Client: The target is an immunity protein Imm33 domain-containing protein from Pseudomonadota: MTKKFFLSADQIAPIFPDLGGCLATDRIVVDGQRVGYMYRTKPIRPEDSGWRFFAGDEDEAYMAVQSHHDVYQVNTILNYDPSILPFIDAEIGSKFERDEEGDFVLLDEEA

The starting antibody Fv, with heavy (HC) and light (LC) chains each numbered sequentially, is: VH: QVQLQQSGPRLVRPSQTLSLTCAISGDSLGADLDILSWIRQSPSRGLEWLGRTFAKYPGKNYYAVSVKSRITVNPDTSRNQFTLQLNSVTPEDTALYYCARFTFGIGSPRPNYYWGQGTLVTVSS VL: QSALTQPASVSGSPGQSITISCTGTSSELGDYSFVSWYQQHPDKAPKVLLYDGRPASSGVSSRFSGSKSGNTASLTISGLQAEDQADYHCSSYASRDNTVFGGGTKLTVL

The predicted pose of the binder on its target:
Amino acid sequence: MTKKFFLSADQIAPIFPDLGGCLATDRIVVDGQRVGYMYRTKPIRPEDSGWRFFAGDEDEAYMAVQSHHDVYQVNTILNYDPSILPFIDAEIGSKFERDEEGDFVLLDEEA
Amino acid sequence: QVQLQQSGPRLVRPSQTLSLTCAISGDSLGADLDILSWIRQSPSRGLEWLGRTFAKYPGKNYYAVSVKSRITVNPDTSRNQFTLQLNSVTPEDTALYYCARFTFGIGSPRPNYYWGQGTLVTVSS
Amino acid sequence: QSALTQPASVSGSPGQSITISCTGTSSELGDYSFVSWYQQHPDKAPKVLLYDGRPASSGVSSRFSGSKSGNTASLTISGLQAEDQADYHCSSYASRDNTVFGGGTKLTVL
Repeated sequence: MTKKFFLSADQIAPIFPDLGGCLATDRIVVDGQRVGYMYRTKPIRPEDSGWRFFAGDEDEAYMAVQSHHDVYQVNTILNYDPSILPFIDAEIGSKFERDEEGDFVLLDEEA
Repeated sequence: QVQLQQSGPRLVRPSQTLSLTCAISGDSLGADLDILSWIRQSPSRGLEWLGRTFAKYPGKNYYAVSVKSRITVNPDTSRNQFTLQLNSVTPEDTALYYCARFTFGIGSPRPNYYWGQGTLVTVSS
Repeated sequence: QSALTQPASVSGSPGQSITISCTGTSSELGDYSFVSWYQQHPDKAPKVLLYDGRPASSGVSSRFSGSKSGNTASLTISGLQAEDQADYHCSSYASRDNTVFGGGTKLTVL
């Protein structure tokens, strides 16, 4: 399946190597939206960083479409939104969303 | 035109702290992906990366294992400069020291690379 | 501490192509590392030519190209010119706290 990415491959700068793989939605990599919600879960394989990135406006119907998620390098998502950089080393289990000023805030335990 | 100008002592005694400054002109530090590095070069070791930090995120410091216990790299965006401190130097730290700046922008994937002119530092009694 | 392996010297005639190799361990130079190539003329700071196989700026001649396979990276200089006579260094940005350089290759153009 071929997607029209918002950033072409030659626009992806190699900022940070070996950050591992992640999941991200097409709201980010196709539509060019900034990350609005992110969490780090237990890696499912050695190459997985555990990071999962969302624009924050994905509803249940959007998320049910299999092709709206895919595996990327964390470095790729860093190119789409450099503001994730301060949080990239956060512990497994960490969750973040943007506040009213647009800054990421660590969420408490999931309810 | 962006330039990196280095300053600092050229002679340091063993066990003292080596301190160098890299000042940027022609642009402001503080972009999201403004990466600040120190590299050194000697005849015996060749080029050797020492560490990097981010101008906007001074707590994101990454250092070479060989110097990690002795090194600090600090940005100072208010003075448009960044520094190297290397503690407890020995004659093996004698080298030509370079600062480097590596800048990325969103939607501009081609980074800009800048190197200072180099500062030869001799560690000797 | 560790260094990538490069040939100590290489030579070629004007108009020829030459290739400089750069080899490391899998932790130093692998699938996810970013390999760079630097040109250094005498008494000058290194100038970055290629970053992750791409020209570092629009001023870098298309005669310089890079490739990476397994744990080996290569710099190819086509259409060799007298001005290409310099030292060439590879580096690998292998992880956030692991960047290693090769020992350097002296290129002589005769």

Consultant: All structures and binding effects here are computed, not measured.

Client: What is the effect of LC F34->L with LC S95->Q?

Consultant: Negative, and strongly so, in the prediction. LC F34 lies against target P14, I15, F16 and P17, while LC S95 only grazes P17 and D18. The candidate has no reliable pose. Leucine may cover that nonpolar loop less well than a ring.

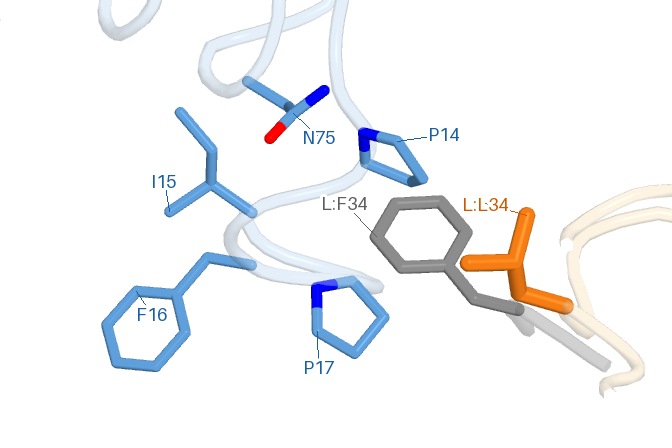
LC F34->L on the parent's pose near target P14 to P17, with the old side chain gray, the new orange and target residues blue. The close-ups each come from a single predicted structure, whose polar contacts are dashed; the text follows the consensus of the predictions, so the two can differ.

Client: If HC I106->E and LC F34->L were the only differences from the parent, would binding remain the same?

Consultant: No, it is predicted to fall sharply, leaving the placement uncertain. Besides removing the same ring, this puts a charge where HC I106 meets target P82, which offers it no partner.

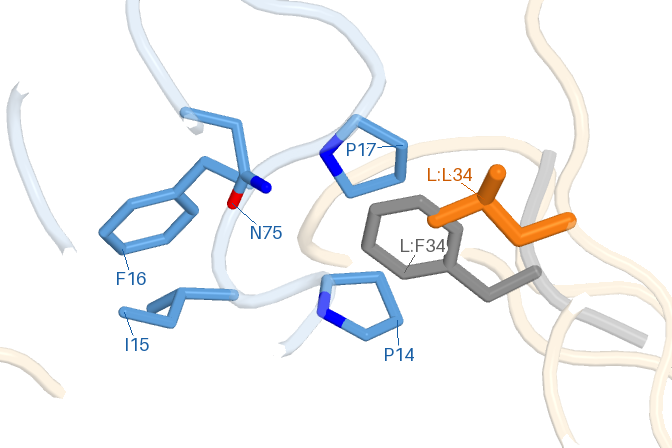
LC F34->L beside target P14, I15, F16 and P17.

Client: Verdict on LC F34->Y with LC D97->R?

Consultant: Highly detrimental, as modelled, with no dependable pose. LC D97 has no steady contact, so the added hydroxyl may be crowding the target loop, though the charge reversal could also matter.

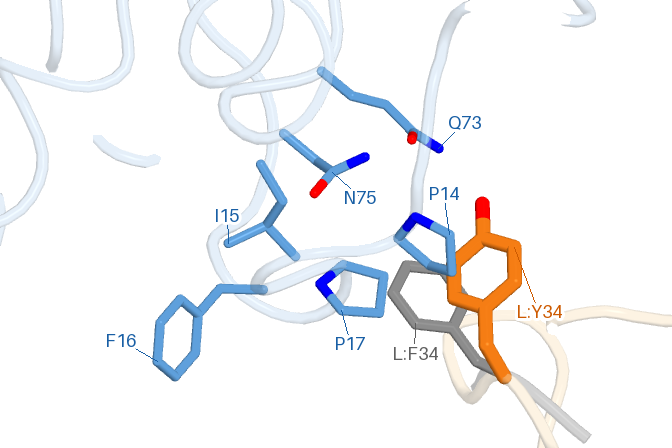
LC F34->Y near target P14 to P17, Q73 and N75.

Client: Is complex formation favored by LC F34->P with LC D52->E?

Consultant: It is predicted to be heavily disfavored, and no clear arrangement emerges. Proline removes the aromatic face and constrains the backbone, while glutamate lengthens a side chain already against target P14. Either could spoil the fit.

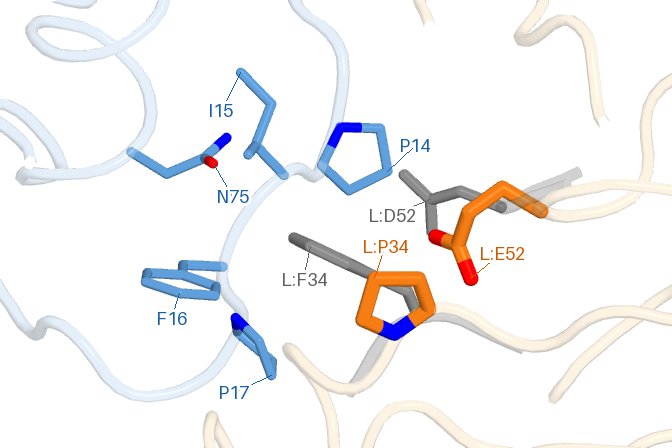
LC F34->P and LC D52->E around target P14 to P17.

Client: Do HC P109->Q and LC Y32->H strengthen or weaken binding?

Consultant: Neither; predicted binding stays about the same, and the parent stays. HC Q109 gives up proline's packing on target D10 and Q11, and LC H32 keeps only a glancing contact with P17. Neither original side chain seems essential.

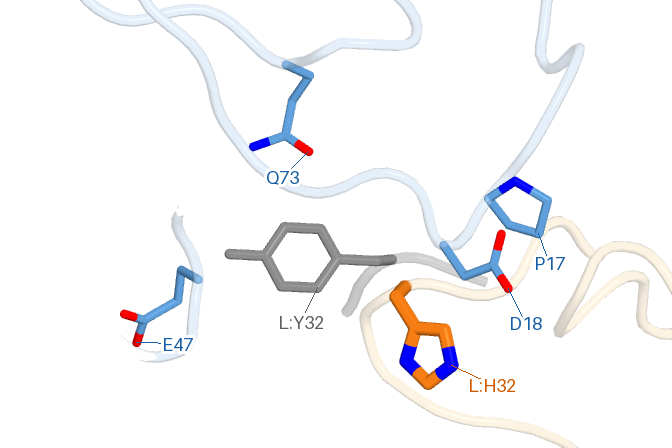
LC Y32->H near target P17, D18, E47 and Q73.

Client: Do LC F34->Y and LC A94->P make the binder stick better?

Consultant: No, predicted binding is far worse, without a trustworthy pose. LC A94 only brushes target P17 and D18. Every candidate replacing LC F34 fares badly, suggesting a close fit for phenylalanine, although none changes it alone.

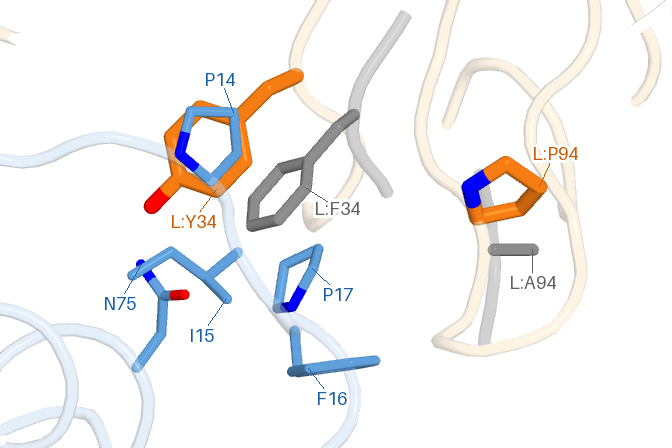
LC F34->Y and LC A94->P beside target P14 to P17.

Client: What is the effect of HC Y57->R with LC Y32->R?

Consultant: Strongly negative, by the prediction. HC Y57 rests on target L85 and P86, a nonpolar patch that probably suits a ring better than a charge. LC Y32 is peripheral, but with no settled pose I cannot separate their effects.

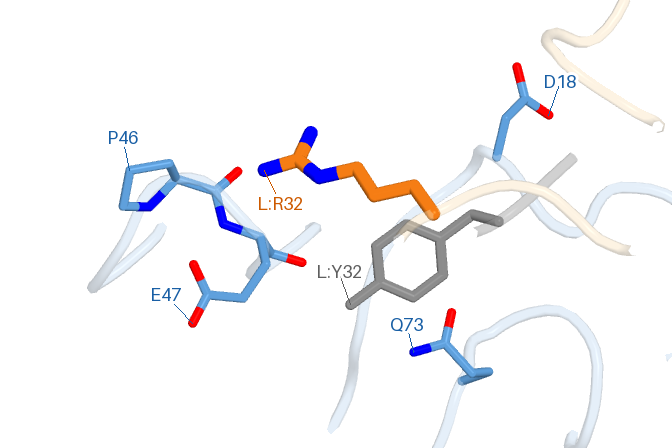
LC Y32->R near target D18, P46, E47 and Q73.

Client: Would binding remain the same with LC S33->Y and LC R54->Y?

Consultant: No, it is expected to drop steeply, and the pose is unresolved. LC R54 hydrogen-bonds to the target's I12 backbone, which tyrosine may not reach. LC S33 has no lasting contact to explain its part.

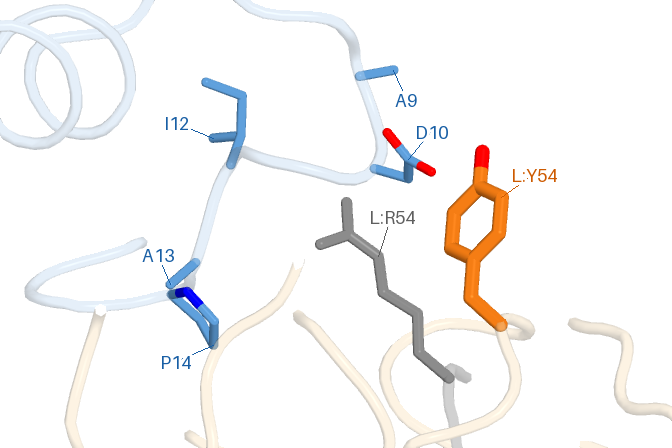
LC R54->Y near target D10, I12 and P14.

Client: Verdict on HC G59->S with HC P111->I?

Consultant: Beneficial, as computed, so this becomes the parent. HC S59 makes no steady contact and HC I111 just grazes target A13, so the gain may be indirect. HC R110 now meets target Q11, LC R54 hydrogen-bonds to the D10 backbone, and LC Y93 to D18, although HC Y62 loses its bond to D89.

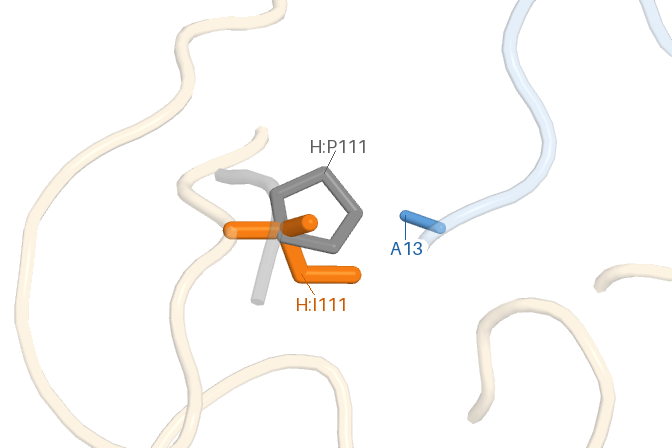
HC P111->I beside target A13.

Client: Is complex formation favored by HC D32->T with LC Y32->R?

Consultant: Strongly disfavored, in the prediction, with no credible placement. In the parent, HC D32 touches target P82 and LC Y32 touches D18. Arginine might seem suited to that acidic neighbor, yet both candidates carrying it there do poorly.

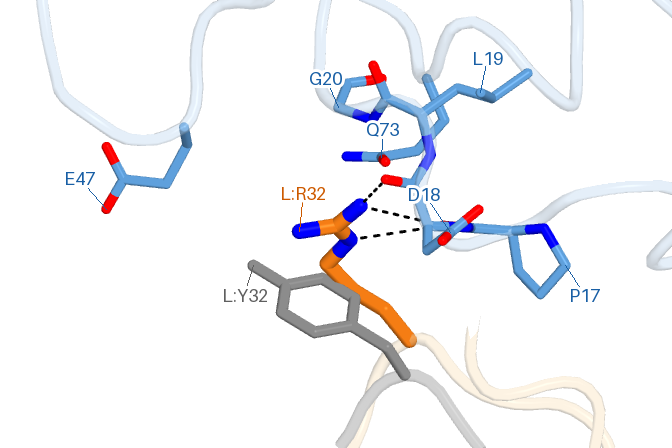
LC Y32->R near target P17, D18 and E47.

Client: Do HC D32->E and HC Y57->E strengthen or weaken binding?

Consultant: They are predicted to weaken it greatly, with the pose in doubt. One lengthens the acid beside target P82; the other swaps the ring on P86 for a carboxylate. That patch may tolerate neither charge.

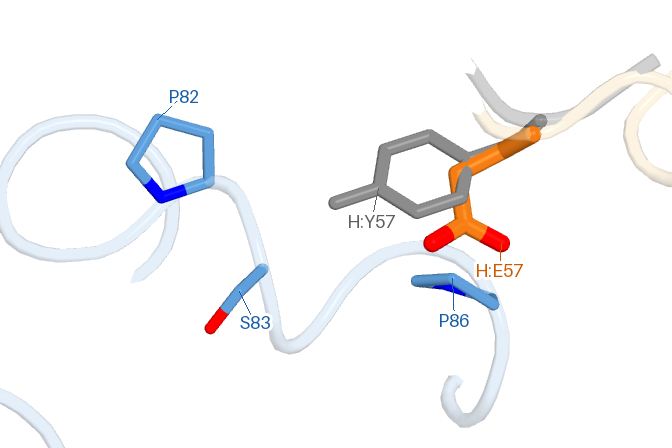
HC Y57->E on the parent's pose, near target P82, S83 and P86.

Client: Do LC Y93->V and LC R96->I make it stick better?

Consultant: No, modelled binding is worse. LC V93 keeps target F16 but loses P17 and the D18 hydrogen bond. LC I96 packs against target F16 and L85, giving up a salt bridge to D89 and a backbone hydrogen bond to D18. The new packing apparently fails to compensate.

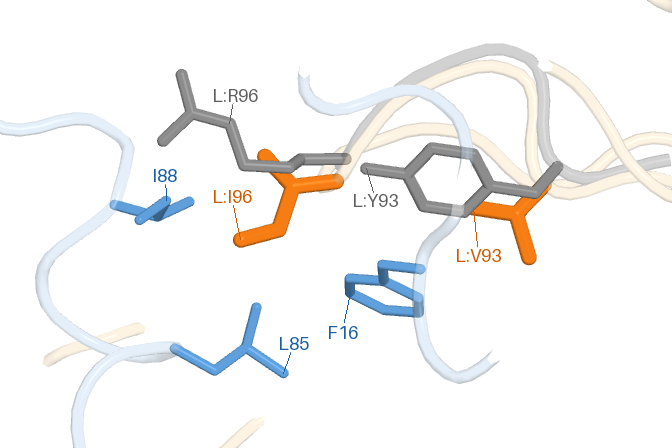
LC R96->I and LC Y93->V near target F16, L85 and I88, with the parent laid onto the new pose.

Client: And the effect of HC K60->V with LC R96->E?

Consultant: Very negative, as predicted, with no convincing pose. Both original residues form salt bridges with target D89. Removing both positive charges and bringing in an acid probably turns attraction into repulsion.

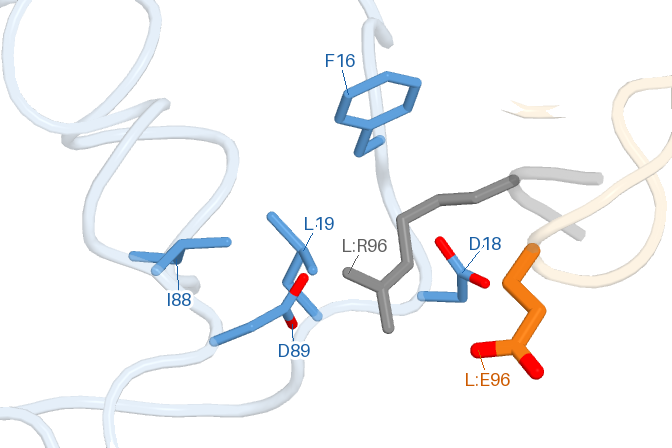
LC R96->E on the parent's pose, near target F16, D18 and D89.

Client: Would binding remain the same with HC P109->G and LC R96->I?

Consultant: No, it is predicted to increase, making this the parent. The pose shifts, and HC G109 forms a backbone-to-backbone hydrogen bond with target Q11, where proline had no steady contact. LC I96 trades the salt bridge for packing on target F16, L85 and D89, while HC D32 gains a salt bridge to R34. Since the same isoleucine appears in a weaker candidate, glycine's flexibility or the retained LC Y93 may make the difference.

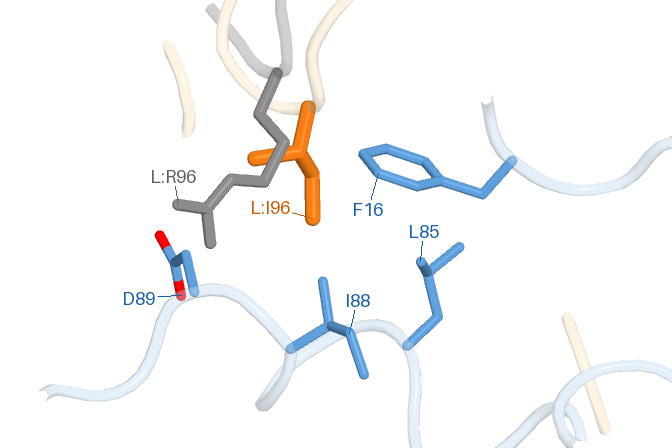
LC R96->I near target F16, L85 and D89, with the previous parent laid onto the new pose.

Client: Verdict on LC Y93->T with LC A94->P?

Consultant: Beneficial in the prediction, and both carry forward. LC T93 keeps target F16, and both positions let go of P17. LC D52 takes up target P17, despite nearing the like-charged D18, and LC Y51 hydrogen-bonds to the I15 backbone. The smaller side chain or stiffer loop may let these neighbors settle differently.

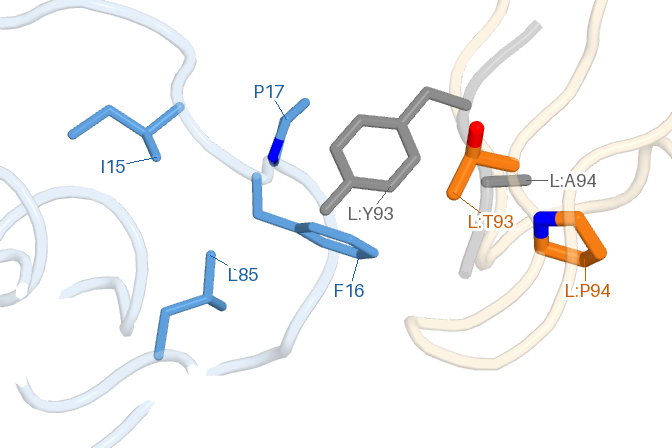
LC Y93->T and LC A94->P near target I15, F16, P17 and L85.

Client: Is complex formation favored by HC F104->M with LC D31->A?

Consultant: Disfavored, as modelled. HC F104 spans target A13, I15, N79 and P82, whereas methionine holds only I15, and the HC G109 bond to Q11 disappears. LC D31 merely skims target D18, so the lost ring is the likelier cause.

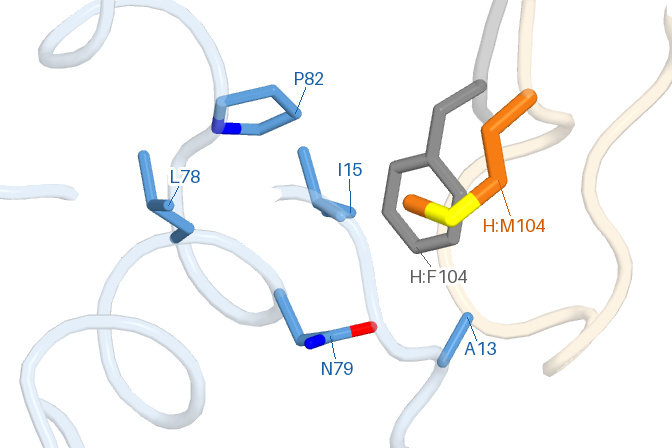
HC F104->M among target A13, I15, N79 and P82.

Client: Do HC F104->P and HC G109->P strengthen or weaken binding?

Consultant: They are predicted to weaken it severely. HC P104 reaches only target I15. HC P109 touches target D10 but loses the Q11 bond, perhaps because proline is rigid and lacks a backbone NH. The HC D32 salt bridge to target R34 also goes.

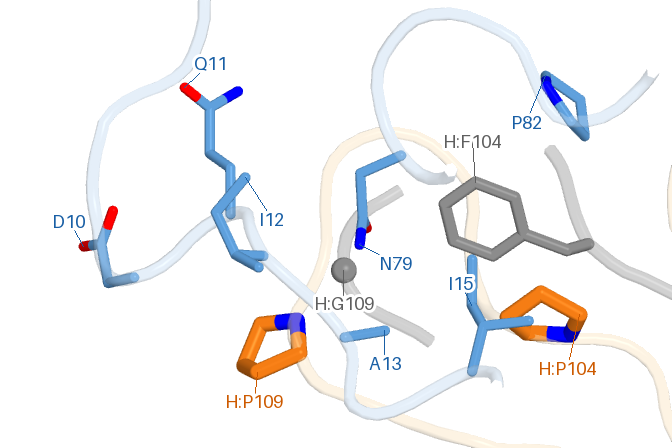
HC F104->P and HC G109->P near target D10, Q11, I15 and P82.

Client: Which design is best overall?

Consultant: The one carrying HC G59->S, P109->G and P111->I with LC Y93->T, A94->P and R96->I. It has a confident pose and is predicted to bind far better than the start: VH: QVQLQQSGPRLVRPSQTLSLTCAISGDSLGADLDILSWIRQSPSRGLEWLGRTFAKYPSKNYYAVSVKSRITVNPDTSRNQFTLQLNSVTPEDTALYYCARFTFGIGSGRINYYWGQGTLVTVSS VL: QSALTQPASVSGSPGQSITISCTGTSSELGDYSFVSWYQQHPDKAPKVLLYDGRPASSGVSSRFSGSKSGNTASLTISGLQAEDQADYHCSSTPSIDNTVFGGGTKLTVL

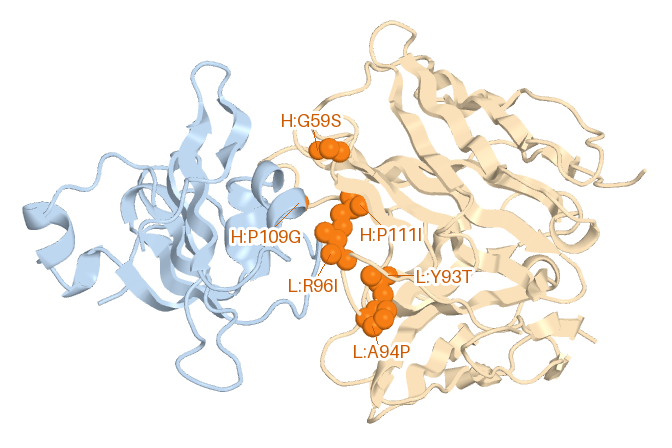
The final complex, with the target pale blue, the binder pale orange and side chains changed from the start as orange spheres.

Client: What does this target want from a binder?

Consultant: The predictions favor nonpolar cover over two patches. The target's A13 to P17 loop takes LC F34, LC Y51 and HC I111; its helical P82 to F87 stretch takes HC L33, F54 and Y57. The aromatic HC F104 and aliphatic LC I96 bridge both.

Around them, the predictions favor a flexible HC G109 bonding to target Q11, an acidic HC D32 facing R34, a basic HC K56 facing D103, and a compact LC T93 beside LC P94.

They argue against replacing LC F34, HC F104 or LC R54, putting a charge at HC 57, arginine at LC 32, or an acid at LC 96 near target D89. Because the replacements come in pairs, each single-position preference remains an inference.